Mutating a nanobody against the tail terminator

Target, the tail terminator: MFRDYLADQMPGVRVSGDVPAAVPAQLVTIRQVPAGSTDKPRHFGWRRLILRCRHRDGEIAAGGLAETVRDLMVESKYAGLGVRDIDVIGEPGRFDDPDDSTPWFQLTVDALFKSKHTTTTE

Starting nanobody (both chains numbered sequentially): QVQLQESGGGLVQAGGSLRLSCTTSGRTSSINALSWFRQAPGEEREFVGAIDWEDGKTYYADSVKGRFTISRDNAKNTFYLQMNSLKTEDTAVYYCAAATFIISKRSSRYDYWGQGTQVTVSS

Predicted structure:
Amino acid sequence: MFRDYLADQMPGVRVSGDVPAAVPAQLVTIRQVPAGSTDKPRHFGWRRLILRCRHRDGEIAAGGLAETVRDLMVESKYAGLGVRDIDVIGEPGRFDDPDDSTPWFQLTVDALFKSKHTTTTE
Amino acid sequence: QVQLQESGGGLVQAGGSLRLSCTTSGRTSSINALSWFRQAPGEEREFVGAIDWEDGKTYYADSVKGRFTISRDNAKNTFYLQMNSLKTEDTAVYYCAAATFIISKRSSRYDYWGQGTQVTVSS
């Protein structure tokens, strides 16, 4: 869902869950993680996503890509994806991967999805 | 800085063809892609298509796919938009824009723009 959305909005950028073996020139990885340590009713149905951005031209370009991704994620609630709300938990910032000398930028987003039925699980 | 200039606009009958040019100058080594946008009166700028500078791959909006072709003349720093089977709804000011980072369908992501060239398709 978010992978296809981001890839459609940024032709030529690879969007994937993992870093491919042959690292693309322009890459965004997106990974779902647990939605923090407190699950209050207002956070029910939220999913936390970590997005990491890498660009062959280095830090400035990777930062620009991350800012574009941030704005696209916020706008996703208007894109017909079943997204009810987006909360940017961590703004784009430099992320140093010990296995990669090229700078990455990371942002963290909480996404609430629309439901076709009432919340039934506890 | 990068400078862009469009040319080739004009009046054309529906079903006709027209070729737009975008000439780039300045620091072209910083360009990752060139994109075409268009804007009809009272509308927002709409993505038309783009070409990746590195691998030459092209991308098109669904509304123009199969009718429009983007190409590059490596020797002239010039990019072309070949528009075939033109329709009255293609009437717009056409802009080229340069991306220093990525191709984006969002016009707000482009720092360098041409002045635009008018294309008018009459029935």
């Amino acid at each position: 869902m978010f992978r296809d959305y981001l890839a459609d909005q940024m032709p030529g950028v690879r969007v994937s869950g993992d870093v491919p073996a042959a690292v693309p020139a322009q890459l965004v990885t997106i990974r779902q993680v647990p939605a923090g340590s407190t699950d209050k009713p207002r956070h029910f149905g939220w999913r936390r996503l970590i997005l990491r951005c890498r660009h062959r031209d280095g830090e400035i370009a990777a930062g620009g890509l991350a800012e574009t991704v941030r704005d696209l994620m916020v706008e996703s609630k208007y894109a017909g994806l079943g997204v009810r709300d987006i909360d940017v938990i961590g703004e784009p910032g430099r992320f140093d991967d010990p296995d990669d000398s090229t700078p990455w930028f990371q942002l963290t987003v909480d996404a609430l999805f629309k439901s076709k039925h009432t919340t039934t699980t506890e | 800085q990068v400078q862009l200039q469009e040319s080739g606009g004009g009046l054309v009958q529906a079903g006709g063809s027209l070729r737009l040019s975008c000439t780039t100058s300045g620091r072209t080594s910083s360009i990752n892609a060139l994109s075409w946008f268009r804007q009809a009166p009272g509308e927002e700028r709409e993505f038309v298509g783009a070409i990746d500078w590195e691998d030459g791959k092209t991308y098109y909006a669904d509304s123009v796919k199969g009718r429009f072709t983007i190409s590059r003349d490596n020797a002239k720093n010039t990019f072309y938009l070949q528009m075939n089977s033109l329709k009255t709804e293609d009437t717009a000011v056409y802009y080229c824009a340069a991306a220093t980072f990525i191709i984006s369908k969002r016009s707000s992501r482009y720092d360098y723009w041409g002045q635009g060239t008018q294309v008018t398709v009459s029935s």

All structures and binding outcomes here are predictions, with no experimental measurements behind them.

Should we worry that p.Phe101His and p.Arg109Tyr, both in the binder's CDR3, might spoil binding?

Result: Yes, binding is predicted to worsen, and the starting design remains the current lead. Its Phe101 lies against the target's helical Ile60, Ala61 and Gly64, while its Arg109 touches target Thr68 and forms a salt bridge with Asp71. Tyrosine cannot supply that charge, but the mutant cannot be placed reliably on the target, and neither mutation can be singled out.

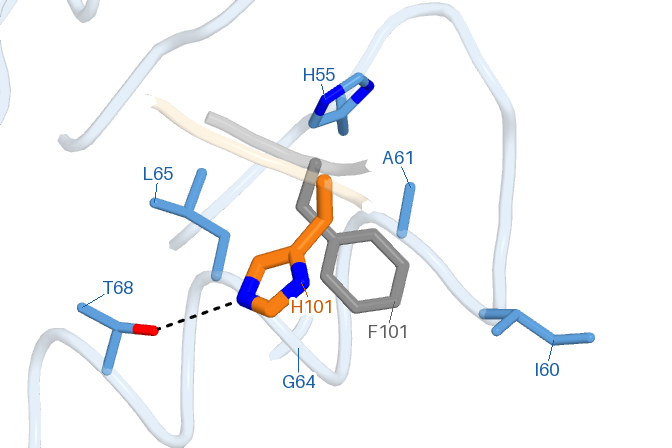
The p.Phe101His site near target His55, Ile60, Ala61 and Gly64, with the old side chain gray, the new one orange and target residues blue. These views use one predicted model apiece and draw its polar contacts as dashes; the text counts only contacts that most of the models share.

Does pairing p.Phe101His with its CDR3 neighbour p.Ile102Phe favour or disfavour binding?

Result: It strongly favours predicted binding, and this mutant becomes the current lead. His101 keeps the backbone hydrogen bond to target His55 and the contact with Ala61, and its polar ring adds a hydrogen bond to Asp57. Where Ile102 touched target Met10, Val13, Gln26, Leu65 and Thr68, Phe102 concentrates on Gly64, Leu65 and Thr68. A flat ring plausibly suits the space glycine leaves on a helix, though the two mutations share the credit. The salt bridge to target Asp71 also passes from binder Arg109 to Arg106.

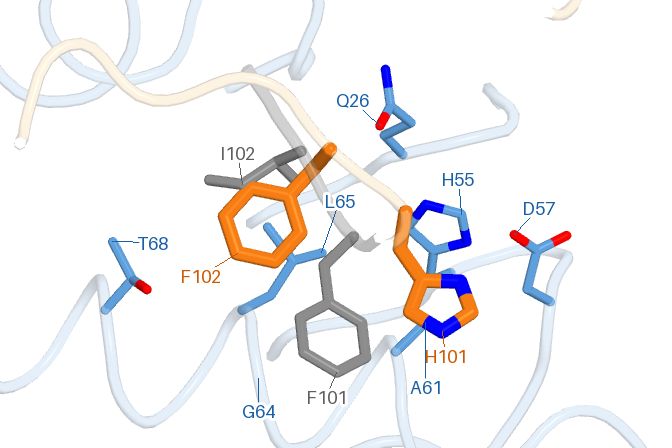
The p.Ile102Phe and p.Phe101His sites with target His55, Asp57, Ala61, Gly64, Leu65 and Thr68.

If p.Ser104Trp in CDR3 were the only difference from the current lead, would binding remain the same?

Result: No, it is predicted to fall sharply. Ser104 only grazes target Gln9, Met10, Pro11 and Thr68. The mutant has no dependable bound model, but a reasonable inference is that the bulky indole cannot fit among these residues.

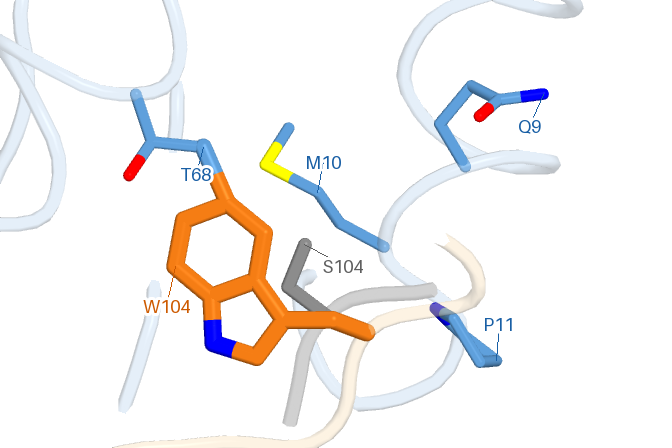
The p.Ser104Trp site among target Gln9, Met10, Pro11 and Thr68.

Should the CDR2 mutant p.Asp52Gln be considered a downgrade from the current lead?

Result: No, it is predicted to be a lateral move, and is not kept. Either side chain merely brushes target Gln26, so the charge here seems to matter little. Elsewhere, binder Arg109 gains hydrogen bonds to target Thr68 and the Glu67 backbone, while binder His101 stops resting against target Asp57.

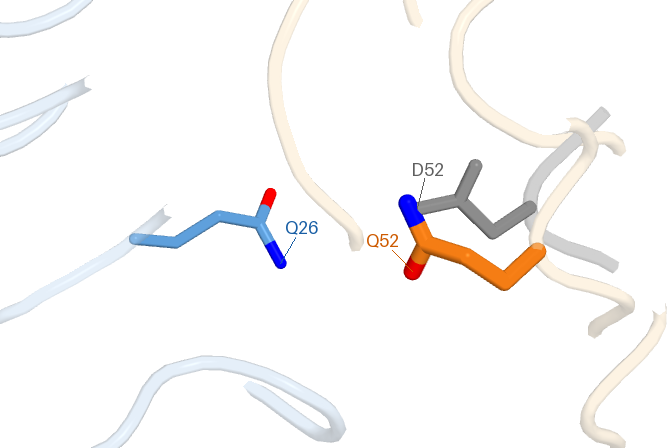
The p.Asp52Gln site beside target Gln26.

Do the CDR3 mutations p.His101Tyr, p.Phe102Gln, p.Arg106His and p.Arg109Asn together hurt or help binding?

Result: They hurt predicted binding badly. In the current lead, Phe102 covers the target helix and Arg106 pairs with target Asp71 and Glu75. Glutamine removes the aromatic face, and histidine is shorter than arginine and mostly neutral. Either loss could matter, but with four mutations and no trustworthy placement, the cause stays open.

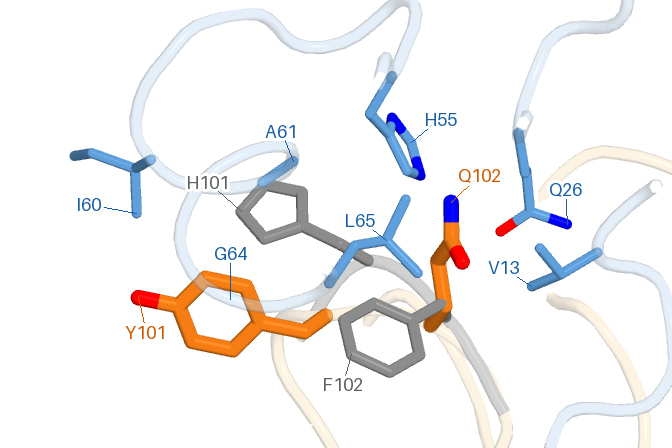
The p.Phe102Gln and p.His101Tyr sites, laid onto the earlier design's pose, near target His55, Ala61, Gly64 and Leu65.

Is there reason to fear for binding with p.Tyr59His, p.His101Met, p.Phe102Tyr and p.Arg106Lys combined?

Result: Yes, binding is predicted to become far worse. Besides altering three CDR3 contact residues, this mutant shrinks the CDR2 ring that lies on target Pro11 and Gly12. Its bound arrangement is uncertain, so contacts cannot assign blame. Even conservative swaps change the chemistry: tyrosine adds a hydroxyl, and lysine lacks arginine's broad, forked tip.

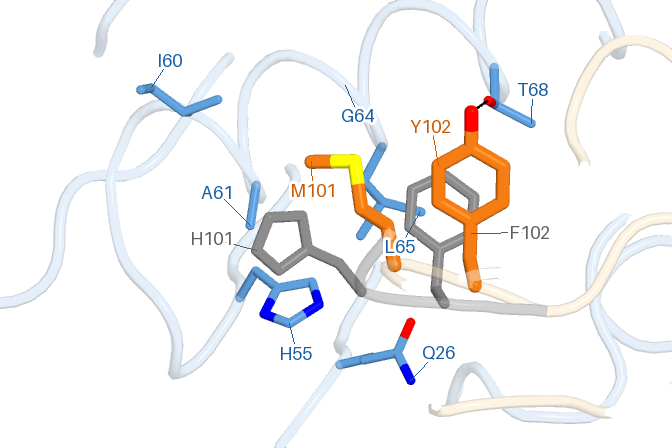
The p.Phe102Tyr and p.His101Met sites with target His55, Ala61, Gly64, Leu65 and Thr68.

Is binding favoured or disfavoured by p.His101Ser alone?

Result: It is heavily disfavoured in the prediction. Ser101 retains the backbone hydrogen bond to target His55 but loses the hydrogen bond to Asp57 and the packing against Asp57 and Ala61. New contacts between binder Arg109 and target Thr68 do not compensate. Serine is apparently too small to fill this site.

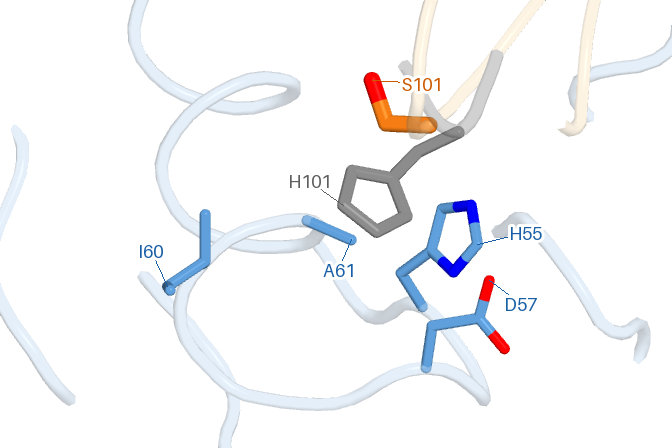
The p.His101Ser site with target His55, Asp57, Ile60 and Ala61.

If only p.Ile103Phe and p.Arg106Trp separated a mutant from the current lead, would binding hold steady?

Result: No, a large decrease is predicted. In CDR3, Ile103 sits against target Pro11, and Arg106 lies over target Leu72 while pairing with Asp71 and Glu75. Tryptophan cannot form those salt bridges, and phenylalanine may crowd the proline. Both explanations are tentative, since no convincing complex emerges.

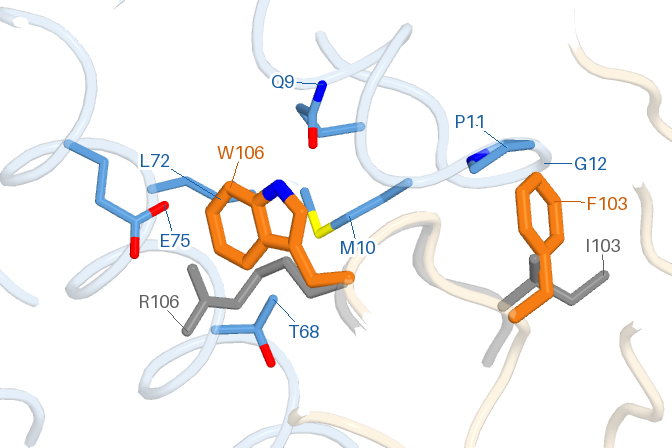
The p.Arg106Trp and p.Ile103Phe sites, laid onto the earlier design's pose, near target Pro11, Leu72 and Glu75.

Does p.Ser104Thr count as a downgrade from the current lead?

Result: No, it is a predicted upgrade and is carried forward. Where serine made only glancing contact, Thr104 hydrogen-bonds to the backbone of target Gln9. Binder Arg109 also gains packing and a hydrogen bond with target Thr68. Threonine's extra methyl may hold the hydroxyl in a useful orientation without demanding the room that tryptophan would.

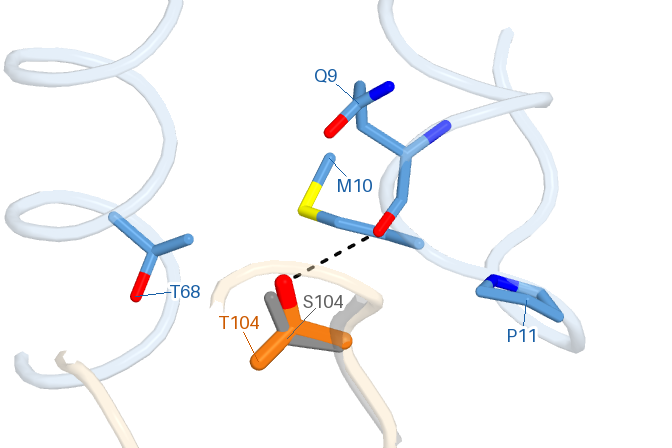
The p.Ser104Thr site among target Gln9, Met10, Pro11 and Thr68.

Does p.Asp52Leu together with p.His101Phe hurt or help binding?

Result: It is predicted to hurt. Leu52, like aspartate, scarcely reaches target Gln26. Phe101 spreads over target His55, Asp57, Ile60 and Ala61, whereas His101 in the current lead packs only against Ala61, but the backbone hydrogen bond to His55 disappears. Wider packing may not repay that loss, although a cost from Leu52 cannot be excluded.

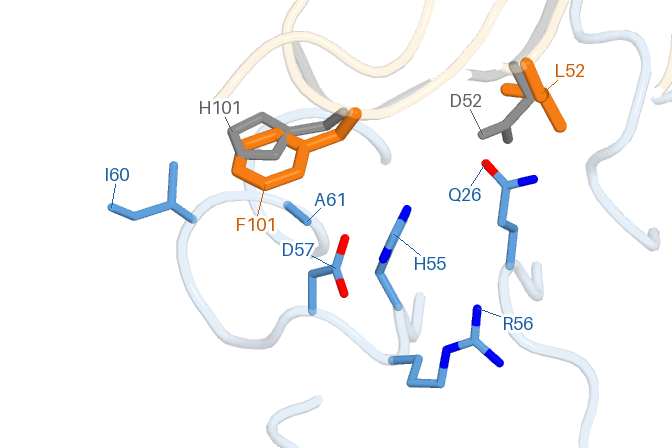
The p.His101Phe and p.Asp52Leu sites with target Gln26, His55, Asp57, Ile60 and Ala61.

Should we be concerned that p.Thr104Ser with p.Arg109Tyr might damage binding?

Result: Yes, it is predicted to worsen greatly. Ser104 gives up the hydrogen bond to target Gln9. Tyr109 only skims target Thr68, where arginine hydrogen-bonded to both Thr68 and the Gly64 backbone. Undoing the threonine gain probably explains part of the drop, and the rigid tyrosine may add to it.

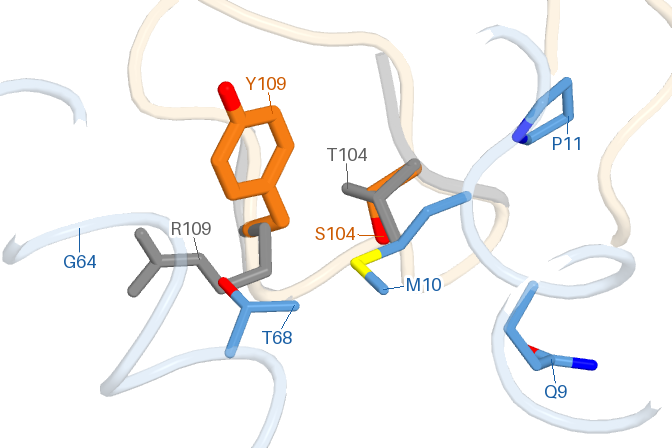
The p.Arg109Tyr and p.Thr104Ser sites with target Gln9, Gly64 and Thr68.

Do p.Asn32His, p.Trp53Leu, p.Ala99Ile and p.Arg109Asn jointly favour or disfavour binding?

Result: They favour predicted binding, and all four enter the current lead. His32 in CDR1 just reaches target Gln26, while binder positions 53 in CDR2 and 99 in CDR3 make no lasting target contact before or after. Asn109 keeps a hydrogen bond to target Thr68 but loses arginine's other contacts. The contacts do not explain the gain; altered loop shape is one possibility.

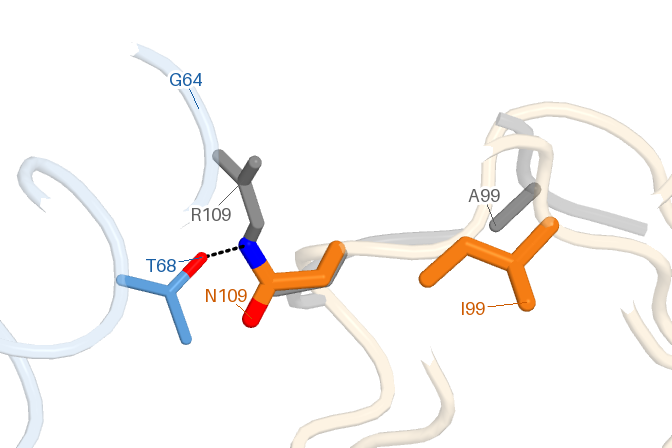
The p.Arg109Asn and p.Ala99Ile sites with target Gly64 and Thr68.

With p.Ser107Ala as the sole difference from the current lead, would binding stay the same?

Result: Yes, it is expected to stay about the same, and the mutation is not adopted. Neither residue at this CDR3 position engages the target consistently, so the hydroxyl appears dispensable.

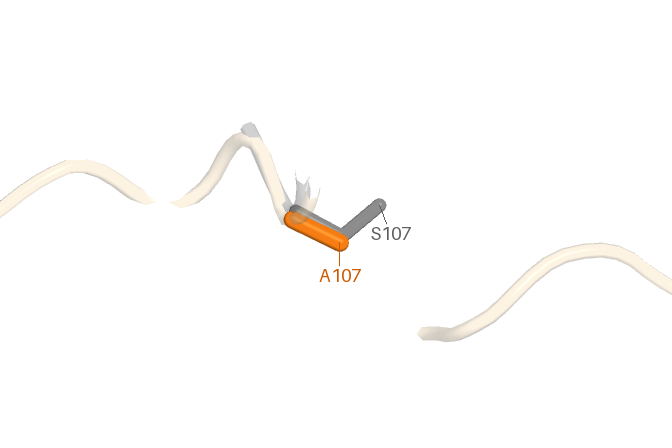
The p.Ser107Ala site, with no target residue close enough to draw.

Is a CDR3 mutant carrying p.Thr104Gln, p.Lys105Asn, p.Arg106His and p.Asn109Leu a downgrade?

Result: Yes, a severe one is predicted. In the current lead, Lys105 forms a salt bridge with target Asp8, and Arg106 with target Asp71 and Glu75. The mutations largely remove both charges, along with the side chains that hydrogen-bond to target Gln9 and Thr68. Lost polar pairing is a likely cause, though the mutant's position is too uncertain to show it.

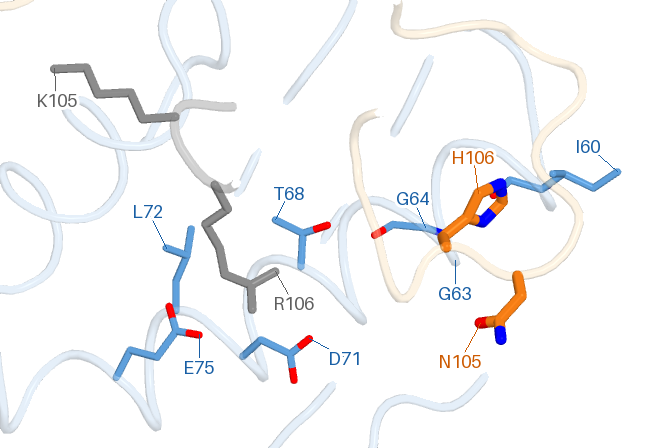
The p.Arg106His and p.Lys105Asn sites, laid onto the earlier design's pose, with target Thr68, Asp71, Leu72 and Glu75.

Is binding hurt or helped by p.Glu54Leu with p.Arg106Asn?

Result: Predicted binding is badly hurt, and the current lead stands. Glu54 in CDR2 pairs with target Arg56 but also sits near the like-charged Asp57, so leucine would remove both an attraction and a repulsion. Asn106 is short and neutral, presumably a poor partner for target Asp71 and Glu75. No reliable complex is obtained, and the two effects cannot be separated.

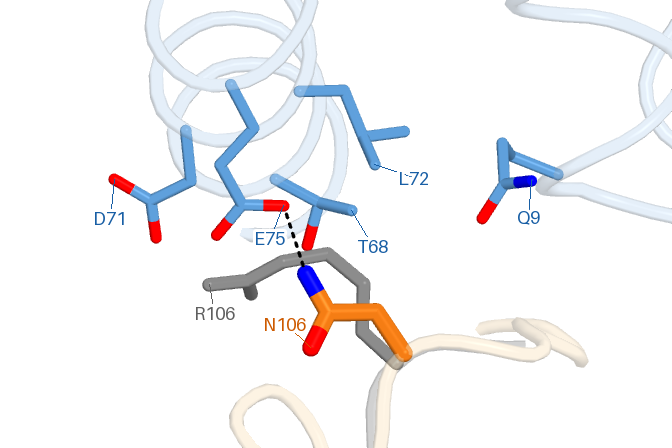
The p.Arg106Asn site near target Asp71, Leu72 and Glu75.

The best design overall carries p.Asn32His, p.Trp53Leu, p.Ala99Ile, p.Phe101His, p.Ile102Phe, p.Ser104Thr and p.Arg109Asn. It is predicted to bind far better than the starting nanobody, through a confidently modelled interface.

Its sequence: QVQLQESGGGLVQAGGSLRLSCTTSGRTSSIHALSWFRQAPGEEREFVGAIDLEDGKTYYADSVKGRFTISRDNAKNTFYLQMNSLKTEDTAVYYCAAITHFITKRSSNYDYWGQGTQVTVSS

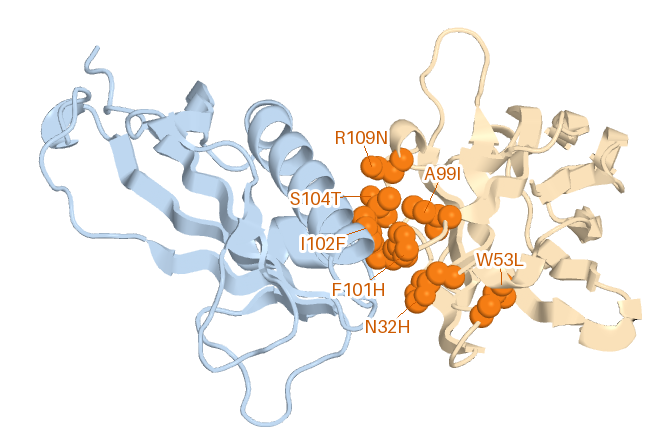
The whole final complex, with the target pale blue, the binder pale orange and side chains that differ from the start as orange spheres.

Against this target, the predictions favour an interface carried by binder residues 101 to 106. His101 bonds through its backbone to target His55 and rests on Ala61, while Phe102 covers target Gly64, Leu65 and Thr68. Position 104 does best with a compact hydroxyl-bearing residue, threonine over serine, facing the target's Gln9 backbone. Long, positive side chains at 105 and 106 meet target Asp8, Asp71 and Glu75. In support, binder Ile103 and Tyr59 lie against target Pro11, binder Glu54 pairs with target Arg56, and asparagine or arginine at 109 can hydrogen-bond to target Thr68.

The predictions argue most directly against serine at binder position 101 and tryptophan at 104. They also discourage tyrosine at 109 and replacing Arg106: every such mutant fares worse, although each carries other mutations too.